# Reading a nanobody interface on ribosomal protein L18, one swap at a time

## The target and its site

The target is 50S ribosomal protein L18 from the green-algal class Trebouxiophyceae, a protein of the large ribosomal subunit; the sequence used may be only one domain of it. The structures here are computed, and every outcome is a calculated change in binding that nobody has measured.

Target sequence: MASVAQAGLKELQLKLFISNKYAYAQIVRASDGNILAAASTIEKGARDGLIGSAVDKSACSRVGELLAERAVGAGIDGVSWQRKQGQRYHGRVASLITSMQKSGLTLV

The site combines greasy surface with scattered charge. Target residues Y22, Y24, A37 and A38 lie on strands, I42 and E43 on a helix, and I35 and I51 in loops. K21, E43, R47 and R70 supply the charge.

The binder is a nanobody, numbered sequentially along the chain rather than by an antibody scheme.

Starting binder: EVQLVESGGGQVETGGSLRLSCQASGSTISSYLVAWFRQRPGKEREFVATINPNGNFTTYGSSVKGRFTISRDNAKSTVYLQMNSLKPEDTAVYYCYAVNDDEDSWGQGTQVTVSS

Structure prediction before any mutation:
């Protein structure tokens, strides 16, 4: 079966929202806009000073891990990153994506 | 700036149910990721549930999964927490929290007390 996953490479899109207030990652199916999985810093690991305050690399790494866990559990093994203007693969973005990949969700 | 007011707290017996509401004013809730947190006596605030802006993806803390349901009605600028099968350990102040790219806000909290 050649490239069924490759034929759909852009169908499942990773979108990242990272600010001083939160990090939020979602997987969106491009064909209908449905969110198939999501994770954010406001969930597990609410800690003194993290909710509503600066988001660091460690928090982003936890979001990546959680997103991958949920995506894999839903049968998703790969996503394409829909980069917002100004997002680069370093710092907090890299921490999130690296953790996501280590946890079994491939960037395609 | 969004302002959040929780309501629906009170006393209830073990096994009972309550529905909490979080009403937004000053702005609509529709652009916000919204969560419920709670603070049990002597403990730090802990995560209870989240709901994404359009309402189609929710997550829960392990201690409440299967018993609590978060939902939202964006037309009424309100987020709900339906709490079923309540236990004494659910006794806490419950807080609503909303965040988007621009701002975040906490409500003042509503007390839930579960008696045996």
């Amino acid at each position: 079966m050649a490239s069924v996953a490759q034929a759909g490479l852009k169908e499942l899109q990773l979108k990242l929202f990272i600010s001083n207030k939160y990090a939020y990652a979602q997987i969106v199916r491009a064909s209908d806009g449905n969110i198939l999985a999501a994770a954010s810093t406001i969930e597990k690991g609410a800690r003194d000073g993290l909710i509503g305050s600066a988001v660091d690399k460690s928090a982003c790494s936890r979001v990546g891990e959680l997103l991958a866990e949920r995506a894999v559990g839903a049968g998703i093994d790969g996503v394409s990153w829909q980069r917002k203007q100004g997002q680069r693969y370093h710092g907090r973005v890299a921490s999130l994506i690296t953790s996501m990949q280590k946890s079994g969700l491939t960037l395609v | 700036e969004v302002q959040l007011v929780e309501s629906g707290g009170g006393q209830v017996e073990t096994g009972g149910s309550l529905r909490l509401s979080c009403q937004a004013s000053g702005s609509t809730i529709s652009s916000y990721l919204v969560a419920w947190f709670r603070q049990r006596p002597g403990k730090e605030r802990e995560f209870v549930a989240t709901i994404n802006p359009n309402g189609n993806f929710t997550t829960y803390g392990s201690s409440v999964k299967g018993r609590f349901t978060i939902s939202r009605d964006n037309a009424k600028s309100t987020v709900y927490l339906q709490m079923n099968s309540l236990k004494p350990e659910d006794t806490a102040v419950y807080y609503c929290y909303a965040v988007n790219d621009d701002e975040d806000s906490w409500g003042q909290g509503t007390q839930v007390t579960v008696s045996s």

In the starting model, binder L33 (CDR1) rests against target Y22, Y24 and I42. In CDR2, F57 covers the alanines and T59 hydrogen-bonds to E43. In CDR3, V99 meets Y22 and I42, D101 hydrogen-bonds to Y22, and D104 forms a salt bridge with K21. Framework residues F37, F47 and W106 add more greasy contact. Each trial below alters the incumbent, meaning the best design so far.

## Trial 1: N56G

The swap replaces a polar CDR2 side chain with none at all. It is predicted to bind better than the starting design, and G56 enters the incumbent. N56 only grazes target N34 and I35, and G56 still brushes I35. So little contact changes that the interface doesn't explain the gain.

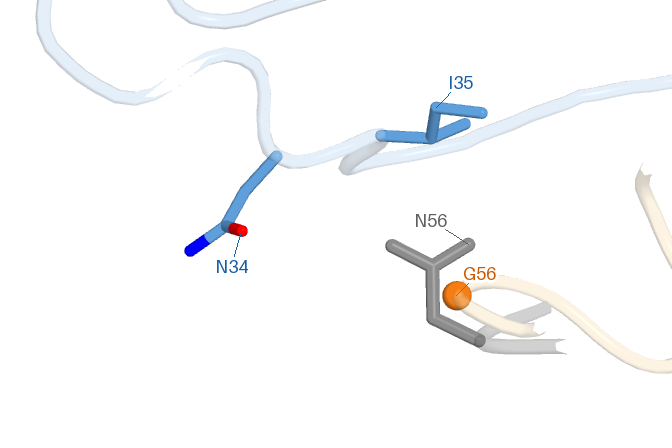
Close-up of N56G near target N34 and I35, with the old side chain in gray, the new one in orange and the target's residues in blue. Only one of the repeated predictions is pictured each time, with dashes for its possible hydrogen bonds; a bond that most other predictions lack is treated as absent in the text.

## Trial 2: L33F

Here the CDR1 leucine at the greasy centre becomes a larger, aromatic phenylalanine. The variant scores below the incumbent, so L33 stays. F33 keeps Y22 and Y24 but loses I42, and the binder shifts in its pose. T59's hydrogen bond to E43 and T50's contact with I42 also go. Perhaps the larger ring fits only if its neighbours adjust.

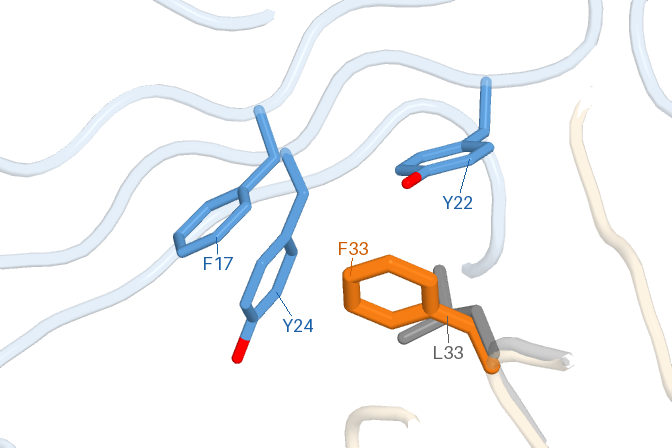
Close-up of L33F near target F17, Y22 and Y24, with the old binder laid onto the new pose.

## Trial 3: D101R

This CDR3 swap turns a negative side chain into a longer, positive one. It is predicted to be severely harmful, and D101 is kept. In the incumbent, D101 hydrogen-bonds to target Y22 and pairs with the positive K84. With R101, the model no longer settles on a pose it can trust. Like charges repel, so an arginine near K84 is a likely problem.

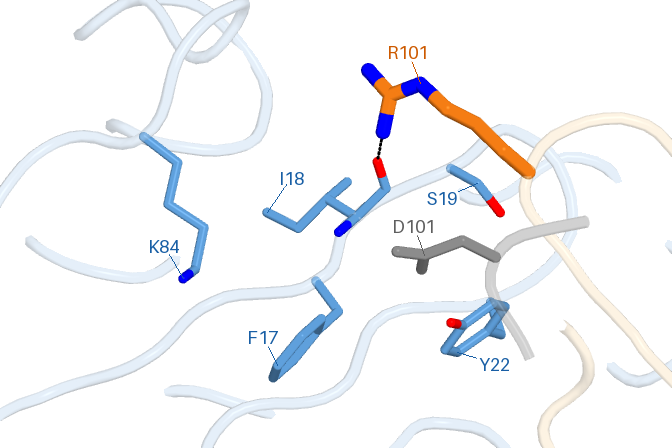
Close-up of D101R near target F17, I18, S19, Y22 and K84.

## Trial 4: L33F and E103D

Phenylalanine returns at position 33, now with a shorter acid at 103 in CDR3. The pair is expected to be a weaker binder than the incumbent and is dropped. F33 reaches Y24 and I42 but not Y22, while D103 just grazes K21. Y97 gains a hydrogen bond to the backbone of G52, yet T50 loses I42 and T59 loses its packing against E43. Those losses may outweigh the gain, though the two swaps can't be separated.

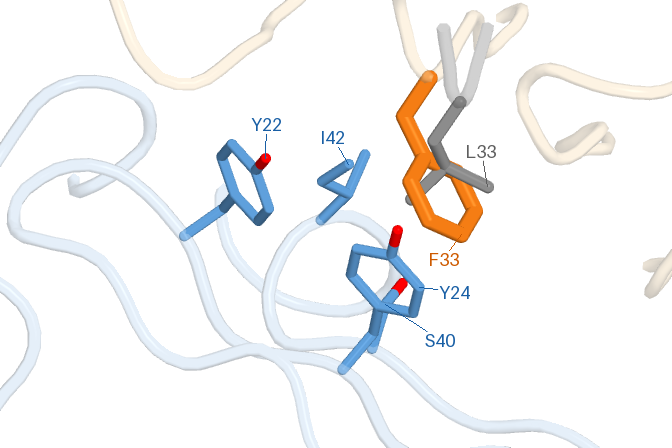
Close-up of L33F near target Y22, Y24, S40 and I42.

## Trial 5: V99M, N100F and D104E

Three CDR3 residues change together: two become bulkier and greasier, and one acid is lengthened. The result scores far below the incumbent, which stands. V99 had contacted Y22 and I42, N100 had skimmed Y22, and D104 had paired with K21; none of these contacts can be relied on in the new model. Added bulk in a tight loop is a plausible cause, but no single swap can be blamed.

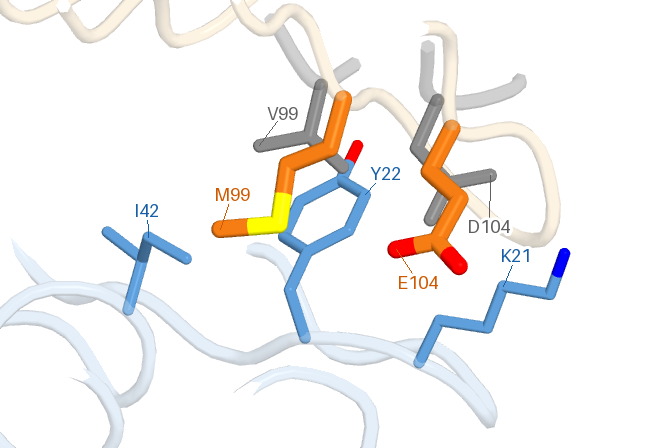
Close-up of V99M and D104E near target K21, Y22 and I42.

## Trial 6: L33Y

Tyrosine is phenylalanine plus a hydroxyl, so this swap makes a neat comparison with trial 2. It is predicted to bind far worse than the incumbent, and L33 remains. No dependable pose emerges. Since phenylalanine alone costs less here, the polar hydroxyl may be what this greasy spot near I42 tolerates poorly.

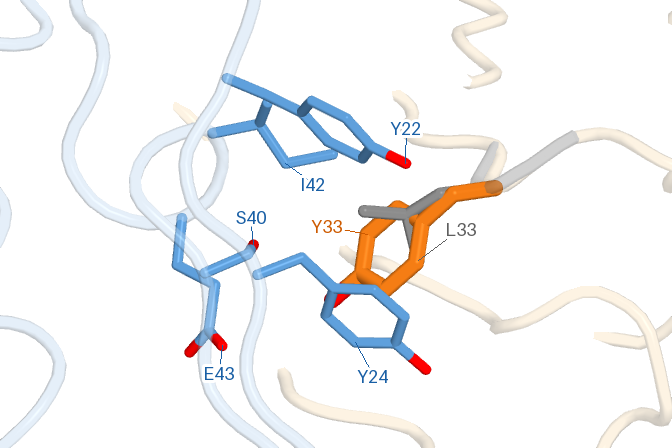
Close-up of L33Y near target Y22, Y24, S40, I42 and E43, with the variant laid onto the earlier design's pose.

## Trial 7: L33P, P53L and F57Y

Proline moves into CDR1 and out of CDR2, while F57 gains a hydroxyl. Together these swaps are predicted to be harmful, and the incumbent holds. The pose shifts: P33 and L53 both reach F17, but Y57 keeps only I35 and A38 of F57's wider contact, which included A37 and R70. T59 also loses its hydrogen bond to E43. The new greasy contacts apparently don't repay what is lost, and the trial can't say which swap matters most.

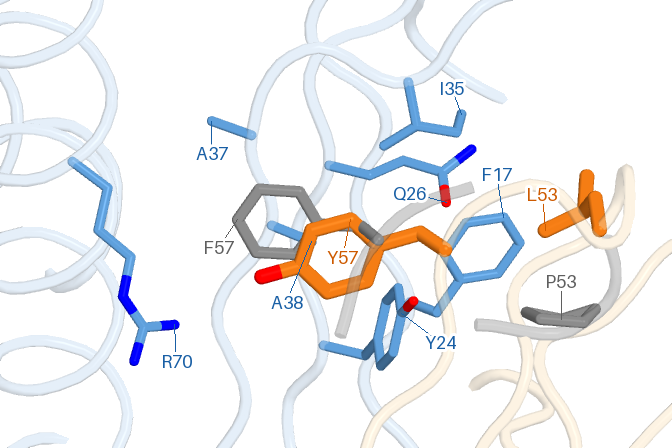
Close-up of F57Y and P53L near target F17, Y24, Q26, I35, A37, A38 and R70.

## Trial 8: L33F, T58A and E103F

Phenylalanine is back at 33, this time with a smaller residue at 58 and an aromatic one at 103. This combination is predicted to bind better than the incumbent, and all three swaps are carried forward. F33 now touches Y22, Y24 and I42 together, and V99 adds K21. A58 has no steady target contact, and F103 only skims K21. The full set of contacts at F33 may help, but the credit belongs to the trio.

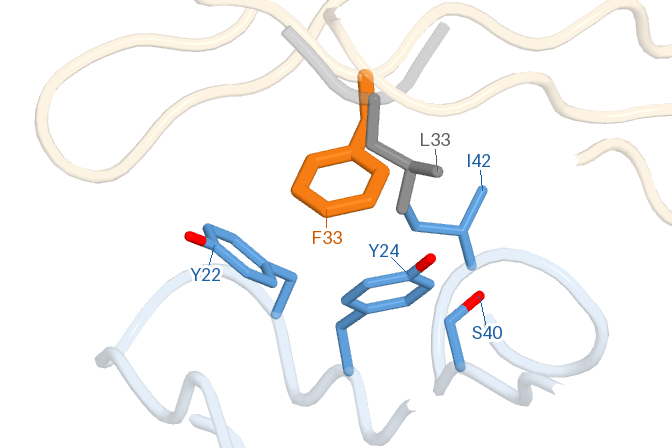
Close-up of L33F near target Y22, Y24, S40 and I42.

## Trial 9: D101Y

D101 is tested again, now with a large, neutral aromatic side chain. The variant is expected to be a much weaker binder, so D101 stays. Its hydrogen bond to Y22 can no longer be counted on, because the model finds no convincing pose. Arginine and tyrosine have both failed here in the predictions; both are larger than aspartate, and neither carries its negative charge.

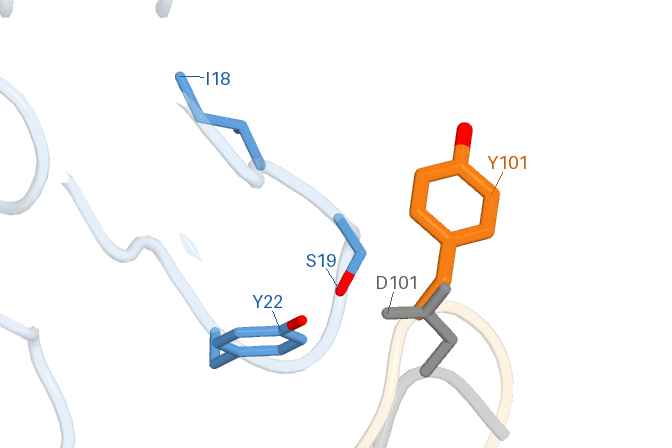
Close-up of D101Y near target I18, S19 and Y22.

## Trial 10: T59R and V99F

A long positive side chain replaces T59 in CDR2, and a bulkier ring replaces V99 in CDR3. The double swap scores far below the incumbent and is discarded. T59 had hydrogen-bonded to E43 and rested against R70, while V99 had touched K21 and I42. An arginine could attract E43 but would also repel R70. With both positions changed and no reliable pose, the cause stays open.

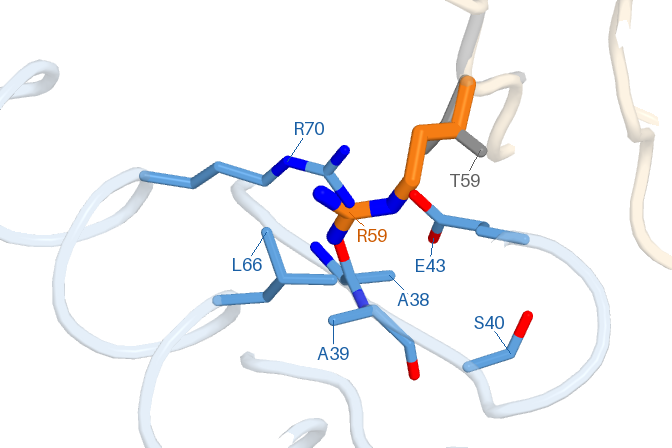
Close-up of T59R near target A38, A39, S40, E43, L66 and R70, with the variant laid onto the earlier design's pose.

## Trial 11: V34M and G56N

One swap lengthens a greasy CDR1 side chain, and the other restores the original asparagine at 56. The pair is predicted to be helpful, and both residues join the incumbent. M34, like V34, has no steady target contact, and N56 only skims I35. The contacts therefore don't account for the gain. Glycine at 56 helped in trial 1, so its merit seems to depend on the surrounding sequence.

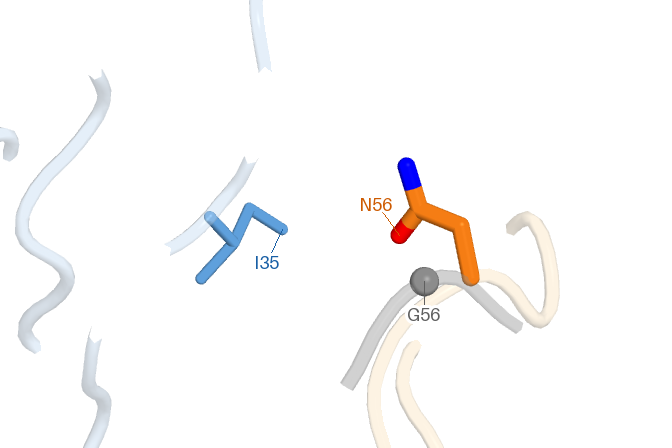
Close-up of G56N near target I35.

## Trial 12: F103D

A large aromatic gives way to a small acid at a CDR3 position on the rim of the contact. The swap is predicted to be harmless, about level with the incumbent, which keeps F103. Either residue just grazes K21. A side chain with so little contact may simply have little to lose.

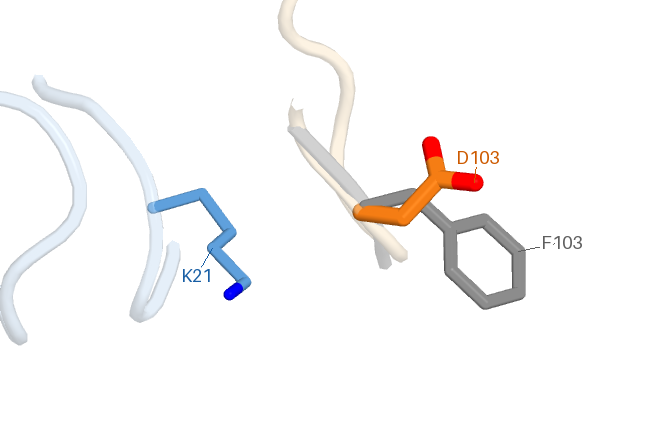
Close-up of F103D near target K21.

## Trial 13: F33S, N52D and Y97W

Here a greasy ring becomes a small polar group, a neutral side chain becomes an acid, and one aromatic replaces another. The triple swap is predicted to bind far worse, and the incumbent remains. F33's contacts with Y22, Y24 and I42 are no longer dependable, nor is Y97's hydrogen bond to the backbone of G52. Serine can't fill the space of a phenylalanine, which may contribute, but the three effects are entangled.

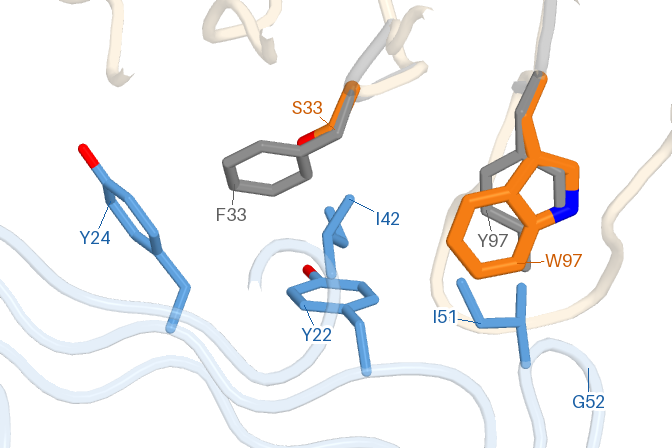
Close-up of F33S and Y97W near target Y22, Y24, I42, I51 and G52, with the variant laid onto the earlier design's pose.

## Trial 14: D104F

This single swap removes an acid and puts a greasy ring in its place. It is expected to be a far weaker binder, so D104 stays. F104 does make contact, lying against K21 and G52, but the salt bridge with K21 is gone. The likely lesson is that touching a lysine is no substitute for offering it a negative charge.

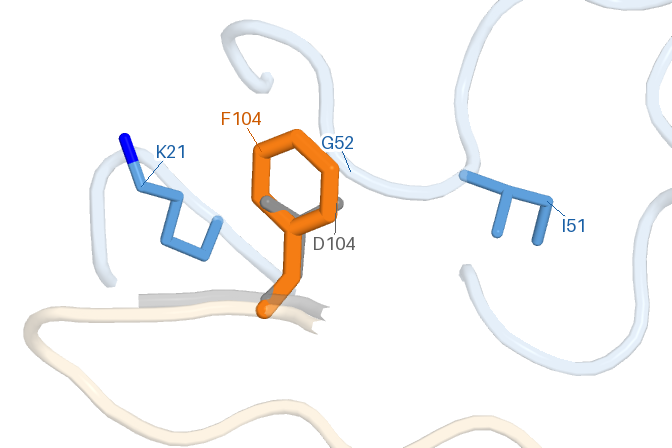
Close-up of D104F near target K21, I51 and G52.

## Trial 15: F33W and A35Y

Two CDR1 side chains grow at once, one from a large ring to a larger one and the other from a methyl group to a phenol. The pair scores far below the incumbent and goes no further. F33 had been well placed on Y22, Y24 and I42, with A35 just brushing I42. Crowding is the natural suspect, although the trial doesn't show which residue causes it.

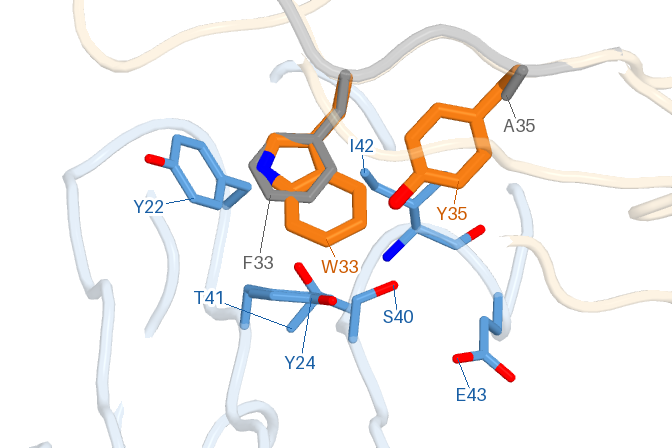
Close-up of F33W and A35Y near target Y22, Y24, S40, T41, I42 and E43, with the variant laid onto the earlier design's pose.

## Trial 16: N52Y

A modest polar CDR2 side chain becomes a large aromatic one. The variant is predicted to bind worse, and N52 is kept. Y52 gains plenty: contact with Y24, Q26, I35 and A38, and a hydrogen bond to the backbone of A39. But the pose shifts, F33 loses Y22 and I42, and F37 loses I51. The added bulk probably buys its own contacts at the expense of the core.

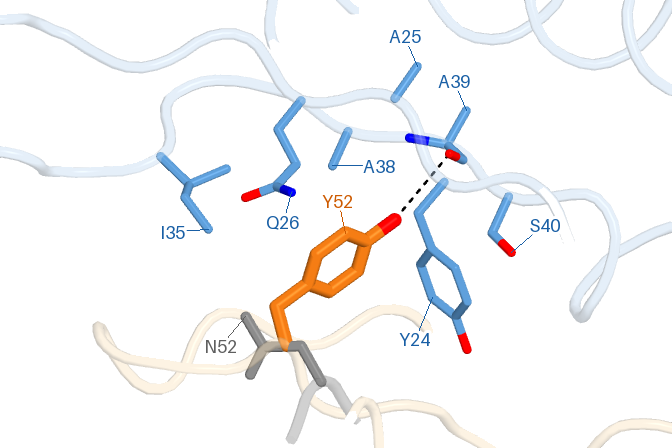
Close-up of N52Y near target Y24, A25, Q26, I35, A38, A39 and S40.

## Trial 17: F103D and D104E

Position 103 takes an acid again, while the acid at 104 grows longer. The pair comes out about even with the incumbent, predicted to be neither help nor harm, and is not adopted. E104 no longer shows the salt bridge with K21 but rests against I51, and Y97 gains I42. Because E104 is still negative, it may keep some attraction to K21 that F104 could not.

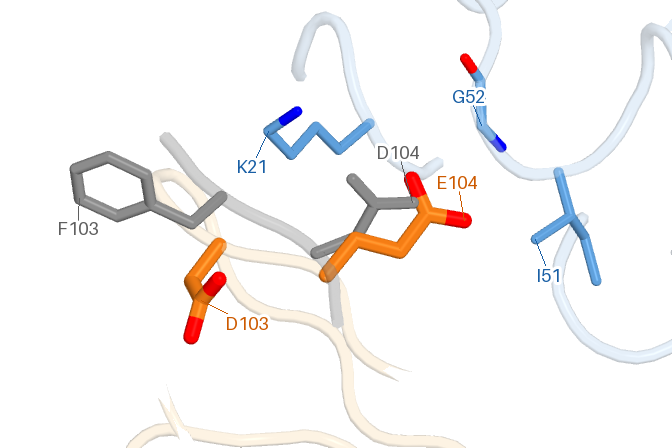
Close-up of D104E and F103D near target K21, I51 and G52.

## Trial 18: N100I

A polar CDR3 side chain becomes a branched, greasy one. The swap is predicted to be harmful, and N100 stays. I100 still skims Y22 but loses K21. Next door, D101 gives up its hydrogen bond to Y22 and makes one to S19 through its backbone, while D102 gains hydrogen bonds to N20. T59 also loses its contact with E43. New hydrogen bonds evidently don't guarantee a better prediction; losing D101's bond to Y22 may matter more.

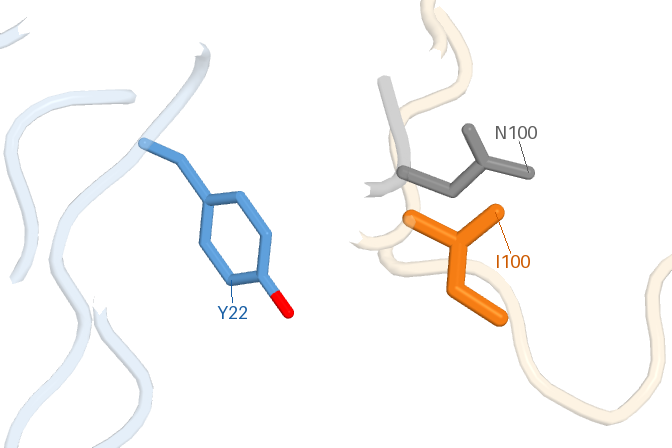
Close-up of N100I near target Y22.

## The design that stands

The best design is the incumbent set in trial 11. It differs from the start by L33F, V34M, T58A and E103F, with N56 back in place, and is predicted to bind far better than the start. Confidence in its modelled interface is only moderate.

Final binder: EVQLVESGGGQVETGGSLRLSCQASGSTISSYFMAWFRQRPGKEREFVATINPNGNFATYGSSVKGRFTISRDNAKSTVYLQMNSLKPEDTAVYYCYAVNDDFDSWGQGTQVTVSS

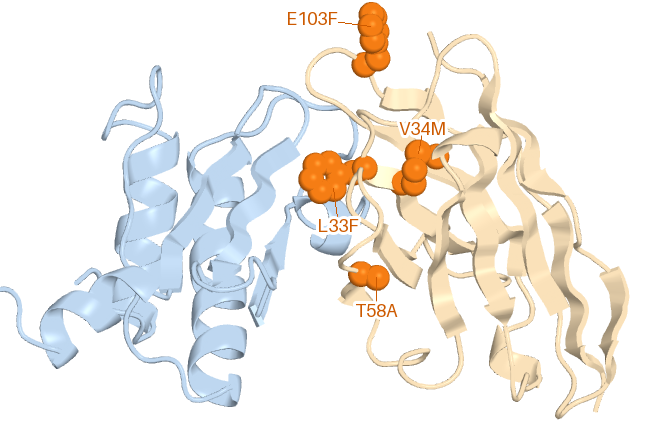
The whole final complex, with the target in pale blue, the binder in pale orange and the side chains that differ from the start as orange spheres.

## What this target wants from a binder

The predictions favor a greasy centre held in place by well-chosen acids. At 33, a nonpolar side chain should meet Y22, Y24 and I42. Phenylalanine does so in the best design, but it fell short alone and with E103D, so its neighbours matter. Tyrosine did badly by itself; proline, serine and tryptophan failed only in company, so the case against them is weaker.

In CDR3, keep aspartate at 101, where arginine and tyrosine each fared far worse alone. Keep an acid at 104, facing K21: aspartate is the safer choice, glutamate looked tolerable alongside F103D, and phenylalanine did not. Asparagine at 100 is favored over isoleucine. V99 and Y97 make useful contacts, but their replacements were tried only in combinations.

In CDR2, N52 is better left modest in size, since tyrosine there disturbed the core. F57 on the alanines and T59 by E43 look worth keeping, though neither was tested alone. Framework residues F37, F47 and W106 supply greasy contact, and E44 pairs with R47 in the final model; none of these was varied.

Positions 34, 56, 58 and 103 make little or no target contact, yet swaps there took part in predicted gains, for reasons the contacts don't reveal. Above all, avoid judging a swap by its own new contacts: Y52 and F104 both gained some, and both designs were predicted to be worse.